Student: How can a nanobody grip a site where greasy side chains lie among charged and polar ones, when burying a polar group without a partner costs energy? The target is PqqD, the peptide chaperone of pyrroloquinoline quinone biosynthesis, from Actinomycetes.

Target sequence: MDESSRPELTPHVRVTFDRVREQHLLLAPEAVSVLNPTGAAVLELCDGRRSVAEIVEELRGRYEHVPPDEVAQFLARLVGKRYLEVRDA

Starting nanobody: QVQLQESGGGLVQAGGSLRLSCAASGRTFSDYAMGWFRQAPGKEREFVAAITSFLGTTYDADSVKGRFAISRDNAKNTVYLQMNSLKPEDTAVYYCAAFKGVNGLTDPNAAAYWGQGTQVTVSS

The two are predicted to dock like this:
């Protein structure tokens, strides 16, 4: 995924926290996926206004090591599953 | 540099289970994607499973999907391979590998560091 891309959760896709199981969840119309806390943190920044580069930089304020290629690959996979959309320049 | 040491191999009957461990030395374990590969006599080293460093995304070879599970514990600098429903075809030396990036996790030539290997033998 290009670092200038601005990912956003598609309509009807949400990140939430399940208090009973103490898990972050990605909720889509046809699926529920468990997210690691770092995956949830990435997706909370996917607002269509932040670029991938800005998402990585913001995460580096919270985490010691944020590998840009891993974040980009994660976001690209979710675009492929239609859980994210990308706003281009 | 990172050094990798596998353990937990051995002889097990078909249908049985084993858990492999790979202990890593070094302060940078949490920076590496980690993988398991295996090599049977006369065959090339083949991908088994991998797990990424930040997001913990897992990848499994089709031949082990549903039977093997990779996990990692960054506090202990250790990656695990839980092997269930073992078959004689799973007999191999199992190697732990570390990768500097997330590309080519199924390609043994992309690994930066290797362990010494642990033998797993599944008897019928």
């Amino acid at each position: 995924m290009d670092e200038s891309s601005r990912p956003e959760l598609t309509p009807h896709v949400r990140v939430t926290f399940d208090r009973v199981r103490e898990q972050h969840l990605l909720l889509a119309p046809e699926a529920v996926s468990v997210l690691n806390p770092t995956g949830a943190a990435v997706l909370e920044l996917c607002d269509g206004r932040r670029s991938v580069a800005e998402i990585v930089e913001e995460l580096r304020g919270r985490y010691e090591h944020v590998p840009p290629d891993e974040v980009a690959q994660f976001l690209a996979r979710l675009v492929g599953k239609r859980y994210l959309e990308v706003r281009d320049a | 540099q990172v050094q990798l040491q596998e353990s937990g191999g051995g002889l097990v009957q078909a249908g049985g289970s084993l858990r492999l461990s790979c202990a890593a030395s070094g302060r940078t374990f949490s920076d590496y994607a980690m993988g398991w590969f295996r090599q049977a006599p006369g065959k090339e080293r083949e991908f088994v499973a991998a797990i990424t460093s930040f997001l913990g995304t897992t990848y499994d070879a089709d031949s082990v999907k549903g039977r093997f599970a990779i996990s990692r514990d960054n506090a202990k600098n250790t990656v695990y391979l839980q092997m269930n429903s073992l078959k004689p075809e799973d007999t191999a030396v199992y190697y732990c590998a570390a990768f500097k990036g997330v590309n080519g996790l199924t390609d043994p030539n992309a690994a930066a560091y290797w362990g010494q290997g642990t033998q797993v033998t599944v008897s019928s």

Tutor: It has to match shape and hydrogen bonding together. All structures and outcomes here are computed, not measured. Numbering runs sequentially along each chain, with no antibody scheme.

The binder's CDR2 loop meets target helix residues such as T38, E70 and F74, and the target loop around Y63 to P67. Binder D31 in CDR1 contacts target H65, while V102 in CDR3 rests on target D69, E70 and Q73. Each design is compared with the parent, the best so far, and every edit is in the binder.

Student: How does F54G change binding?

Tutor: It is predicted to erode binding. In the parent, F54 nestles against target T38, L59, Y63, V66, P67 and V71, while its backbone hydrogen-bonds to T38 and E70. With glycine, no reliable pose emerges, probably because that largely nonpolar pocket is left empty. The parent stays.

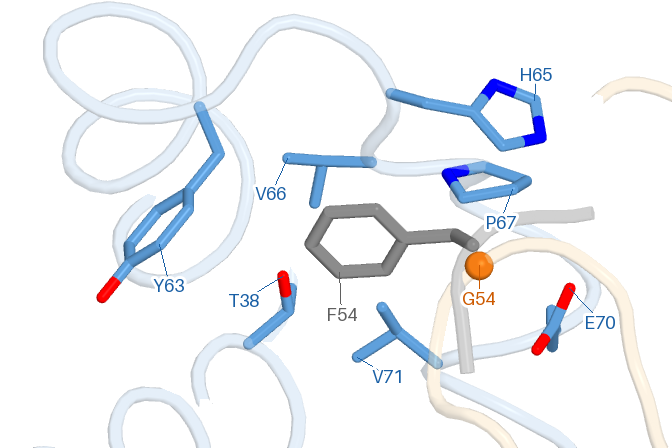
F54G near target T38, Y63, V66 and P67, with the old side chain gray, the new one orange and target residues blue. Only one of the repeated predictions is pictured each time, with dashes for its possible hydrogen bonds; the discussion ignores those that don't recur across predictions.

Student: Which way do F54I and V102G together shift affinity?

Tutor: Sharply downward in the prediction, so neither is kept. The binder can't be placed with confidence. Isoleucine is greasy but lacks F54's flat ring, and glycine removes the side chain that lay against target D69, E70 and Q73. Either loss could be responsible.

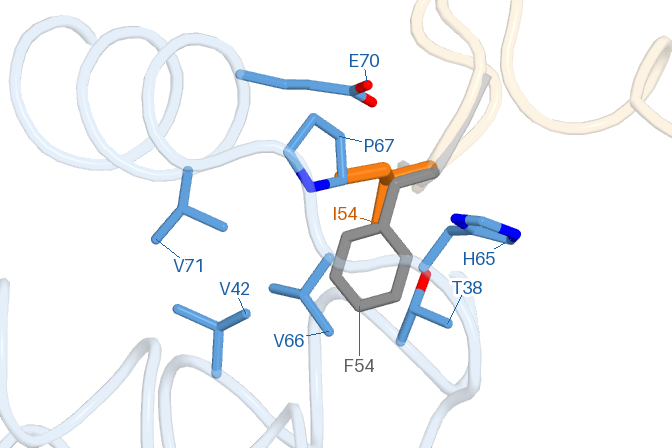
F54I, laid onto the parent's pose, near target T38, V66, P67 and V71.

Student: Is the pair K100E and G104N neutral for binding?

Tutor: Yes, about neutral as modelled. Neither CDR3 position makes lasting contact with the target before or after, which may be why even a charge reversal goes unnoticed. The parent is unchanged.

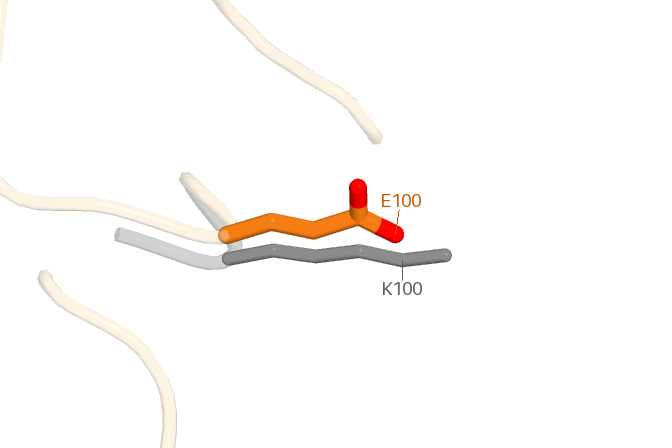
K100E, with no target residue close enough to be drawn.

Student: Are S53F and G101T likely to strengthen binding?

Tutor: Yes, the prediction improves, and this design becomes the parent. F53 gives up serine's side-chain hydrogen bond to target E70, keeps the backbone one, and lies against target H65 and P67. Binder D31 stops packing on H65. Position 101 only grazes target D69 either way. Aromatic rings pair well with histidine and proline, so F53 is the likelier contributor, though the edits aren't separated.

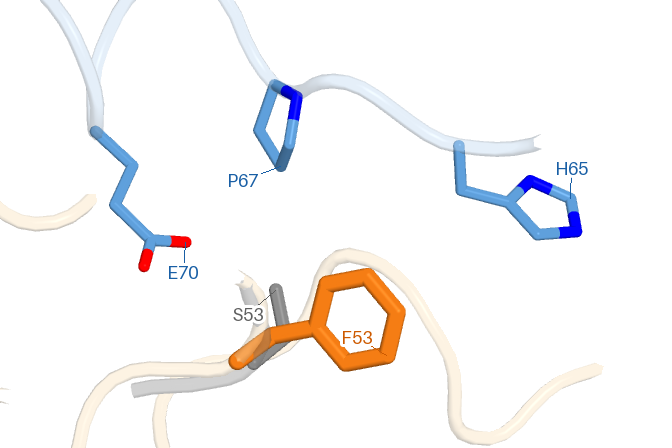
S53F beside target H65, P67 and E70.

Student: What is the verdict on F54L?

Tutor: Detrimental to predicted binding, so F54 stays. Leucine still touches target T38, Y63, V66 and P67 but misses L59 and V71, and a backbone hydrogen bond moves from T38 to N36. Binder N103 gains a hydrogen bond to target Q73 as binder Y59 loses its own, and F53 comes off P67. Leucine seems to fill the pocket less fully than the ring.

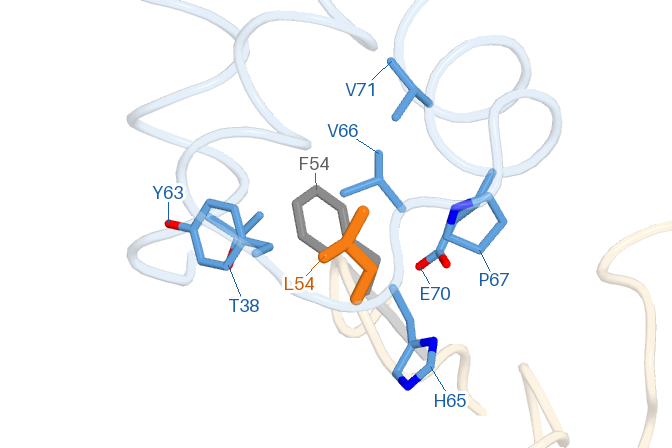
F54L among target T38, Y63, V66, P67 and V71.

Student: What do S30T and F53H do to binding?

Tutor: They are expected to weaken it, and both are dropped. H53 keeps target P67 and hydrogen-bonds to E70, but no longer packs against H65. T30 loses serine's faint touch on H65 too. Although binder F54 picks up contact with E70, the lost cover over H65 may matter more. Neither edit can be blamed alone.

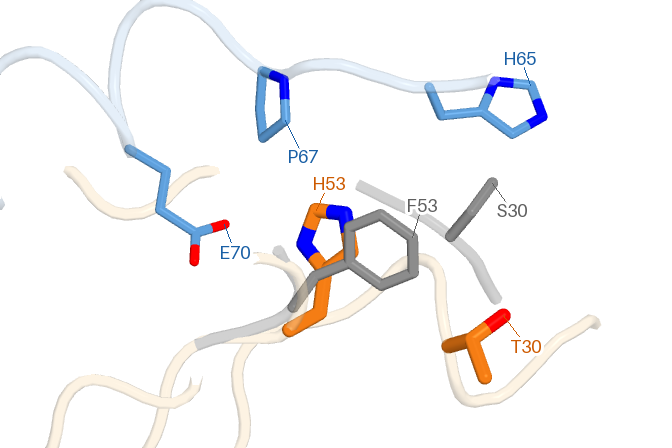
F53H and S30T, with target H65, P67 and E70.

Student: In which direction does F54Y move affinity?

Tutor: Predicted affinity drops steeply, and the parent stands. F54's contacts give way to no dependable pose. Tyrosine adds only a hydroxyl, so I infer that the pocket lacks either room or a hydrogen-bond partner for it.

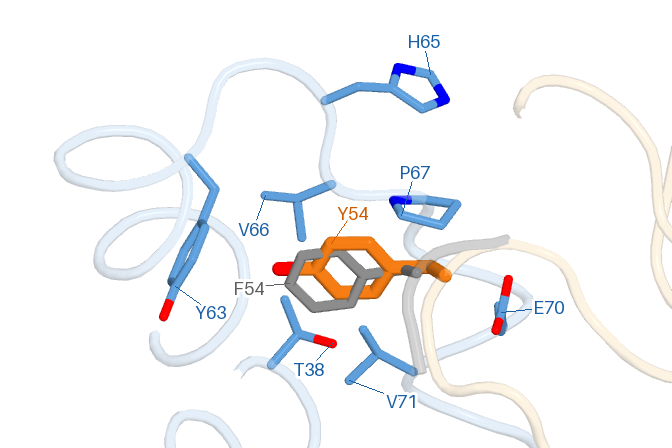
F54Y with target T38, Y63, V66, P67 and V71.

Student: Is L55F a neutral change?

Tutor: No, it is predicted to be beneficial, and it is carried forward. L55 touches target T38, E70 and F74. F55 keeps those, along with the backbone hydrogen bonds to N36 and E70, and also reaches G39, V42 and V71. Having no side chain, G39 plausibly leaves room for a broad ring between the helices.

Nearby, binder F54 trades contact with target V71 for E70 and adds a backbone hydrogen bond to N36, while binder T101 gains a hydrogen bond to target D69.

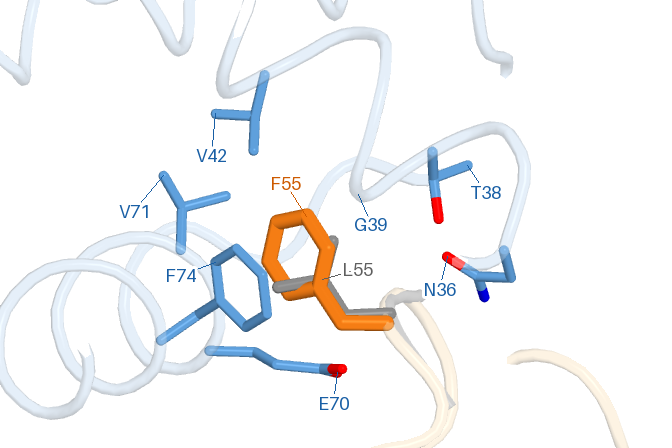
L55F among target T38, G39, V42, V71 and F74.

Student: Is F55E likely to strengthen binding?

Tutor: No, the prediction is far weaker, with no trustworthy pose, so F55 remains. Glutamate would put a charge where the ring meets target V42, V71 and F74, close to the acidic E70. Both burial and repulsion probably count against it.

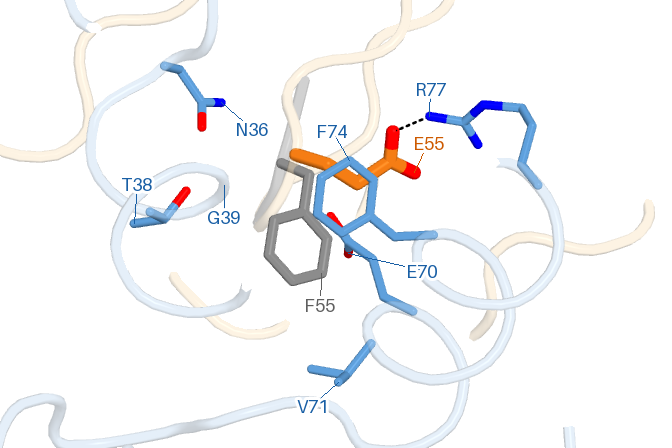
F55E near target E70, V71, F74 and R77.

Student: Your verdict on F55G?

Tutor: Strongly detrimental as computed, and it is discarded. The binder finds no convincing placement. Glycine could in principle still make the backbone hydrogen bonds to target N36 and E70, so those appear insufficient without a side chain filling the hollow.

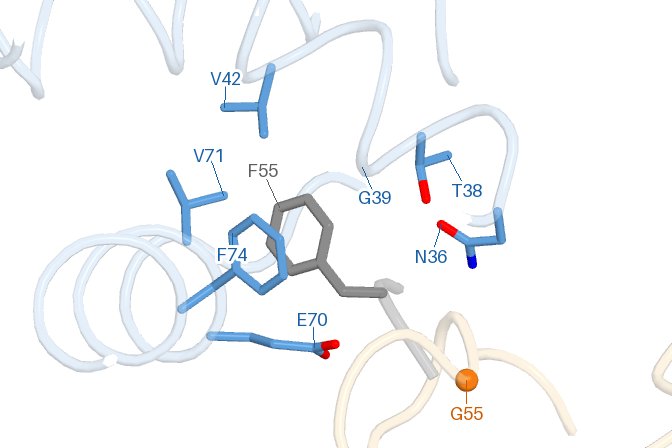
F55G, laid onto the parent's pose, with target T38, G39, V42, V71 and F74.

Student: How does D31R affect binding?

Tutor: It boosts predicted binding and gives a new parent. By now D31 only brushes target H65, whereas R31 both hydrogen-bonds to it and packs against it. Arginine's long reach and flat polar tip probably suit that ring. The design gains even though binder T101 loses its hydrogen bond to target D69.

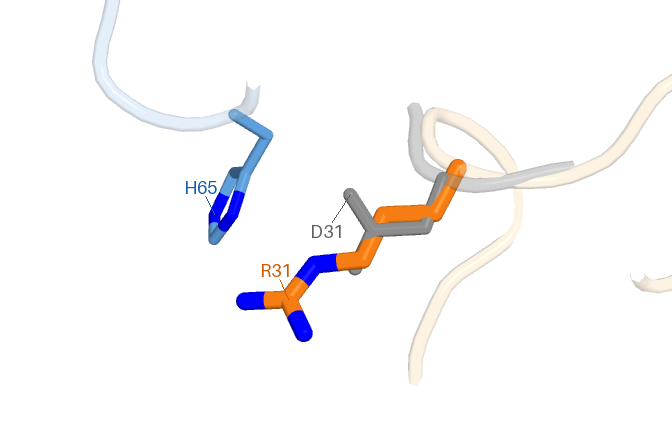
D31R beside target H65.

Student: Which way does Y59L shift affinity?

Tutor: Neither way; modelled affinity is about the same, and the parent is retained. Binder Y59 hydrogen-bonds to target Q73 and leans on R77, while leucine makes no persistent contact. Those interactions apparently add little overall.

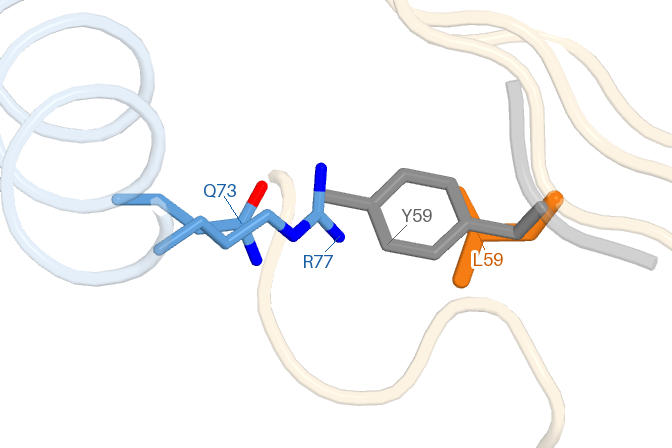
Y59L near target Q73 and R77.

Student: Are F55Y and Y59E neutral together?

Tutor: No, they are predicted to be very detrimental, and neither is adopted. No firm pose remains. Y55 would bring a hydroxyl into the nonpolar hollow by target V42 and V71, and E59 replaces the ring beside target R77. Since binder position 59 tolerates leucine, I suspect F55Y, but the pair doesn't establish that.

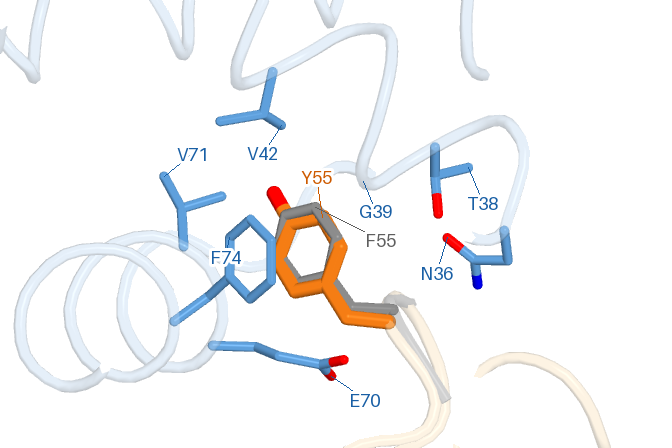
F55Y among target T38, G39, V42, V71 and F74.

Student: Are Y59F and N103S likely to strengthen binding?

Tutor: Yes, according to the prediction, and both enter the parent. F59 keeps its ring against target R77 but loses the hydrogen bond to Q73. Position 103 has no stable contact before or after. The contacts don't explain the gain or show which edit supplies it.

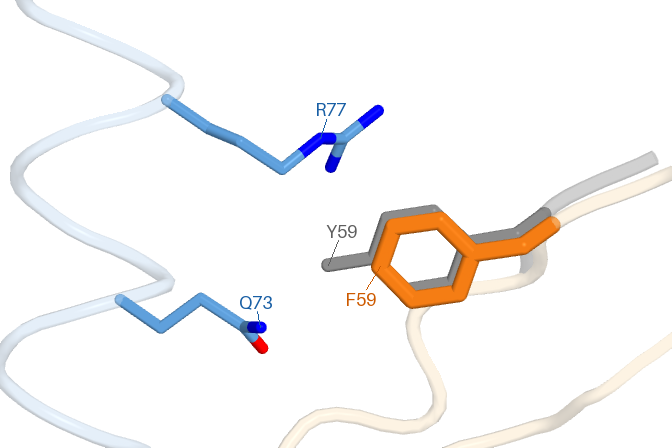
Y59F beside target Q73 and R77.

Student: What is the verdict on F54Y in this parent?

Tutor: Strongly detrimental to predicted binding, so F54 is kept. This time a pose survives, including the backbone hydrogen bonds to target N36, T38 and E70. But Y54 loses contact with target Y63, and binder F53 loses H65. The hydroxyl may prevent the ring from seating properly, disturbing its neighbor as well.

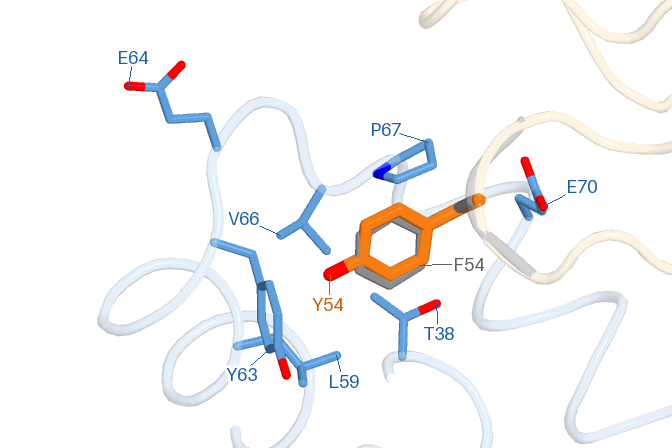
F54Y with target T38, L59, Y63, V66, P67 and E70.

Student: What does T101V do to binding?

Tutor: It leaves expected binding about as is, so T101 stays. Threonine only skims target D69, while valine packs against it. A small greasy contact with an acidic side chain probably offers little.

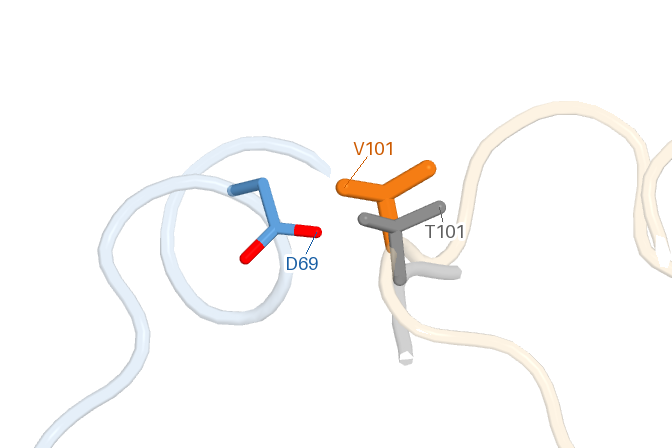
T101V beside target D69.

Student: Which design comes out best overall?

Tutor: The one carrying D31R, S53F, L55F, Y59F, G101T and N103S. It is predicted to bind far better than the start, with a confidently modelled interface.

Final sequence: QVQLQESGGGLVQAGGSLRLSCAASGRTFSRYAMGWFRQAPGKEREFVAAITFFFGTTFDADSVKGRFAISRDNAKNTVYLQMNSLKPEDTAVYYCAAFKTVSGLTDPNAAAYWGQGTQVTVSS

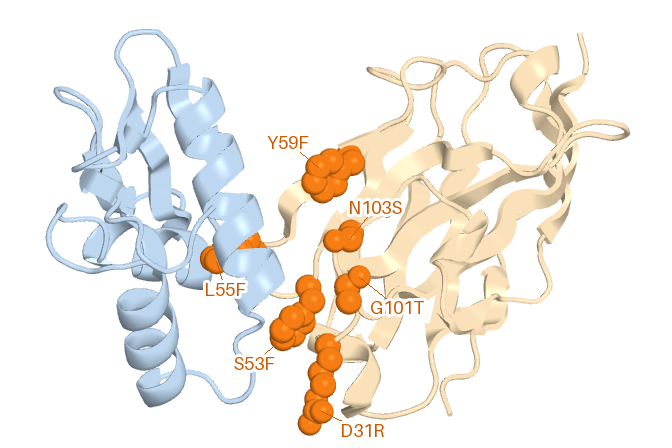
The whole final complex, with the target pale blue, the binder pale orange and side chains that differ from the start as orange spheres.

Student: So what does this target want from a binder?

Tutor: The predictions favor adjacent phenylalanines in CDR2. Binder F54 fills the pocket by target T38, Y63, V66 and P67, and F55 fills the hollow by G39, V42, V71 and F74. Leucine does less well at either. Their backbones supply hydrogen bonds to target N36 and E70, and binder T52 also bonds to E70.

Around that core, the predictions favor a long polar side chain, R31, against target H65. The best design also has F53 over target H65 and P67, T57 and F59 on R77, and V102 along D69, E70 and Q73, though their individual contributions aren't isolated. Binder positions 59, 100, 101 and 104 look more forgiving.

They argue against glycine at binder 54 or 55, a ring hydroxyl at 54 and possibly 55, and a negative charge at 55. At this site, they favor plain aromatic rings in the pockets, with the backbone meeting the polar groups alongside.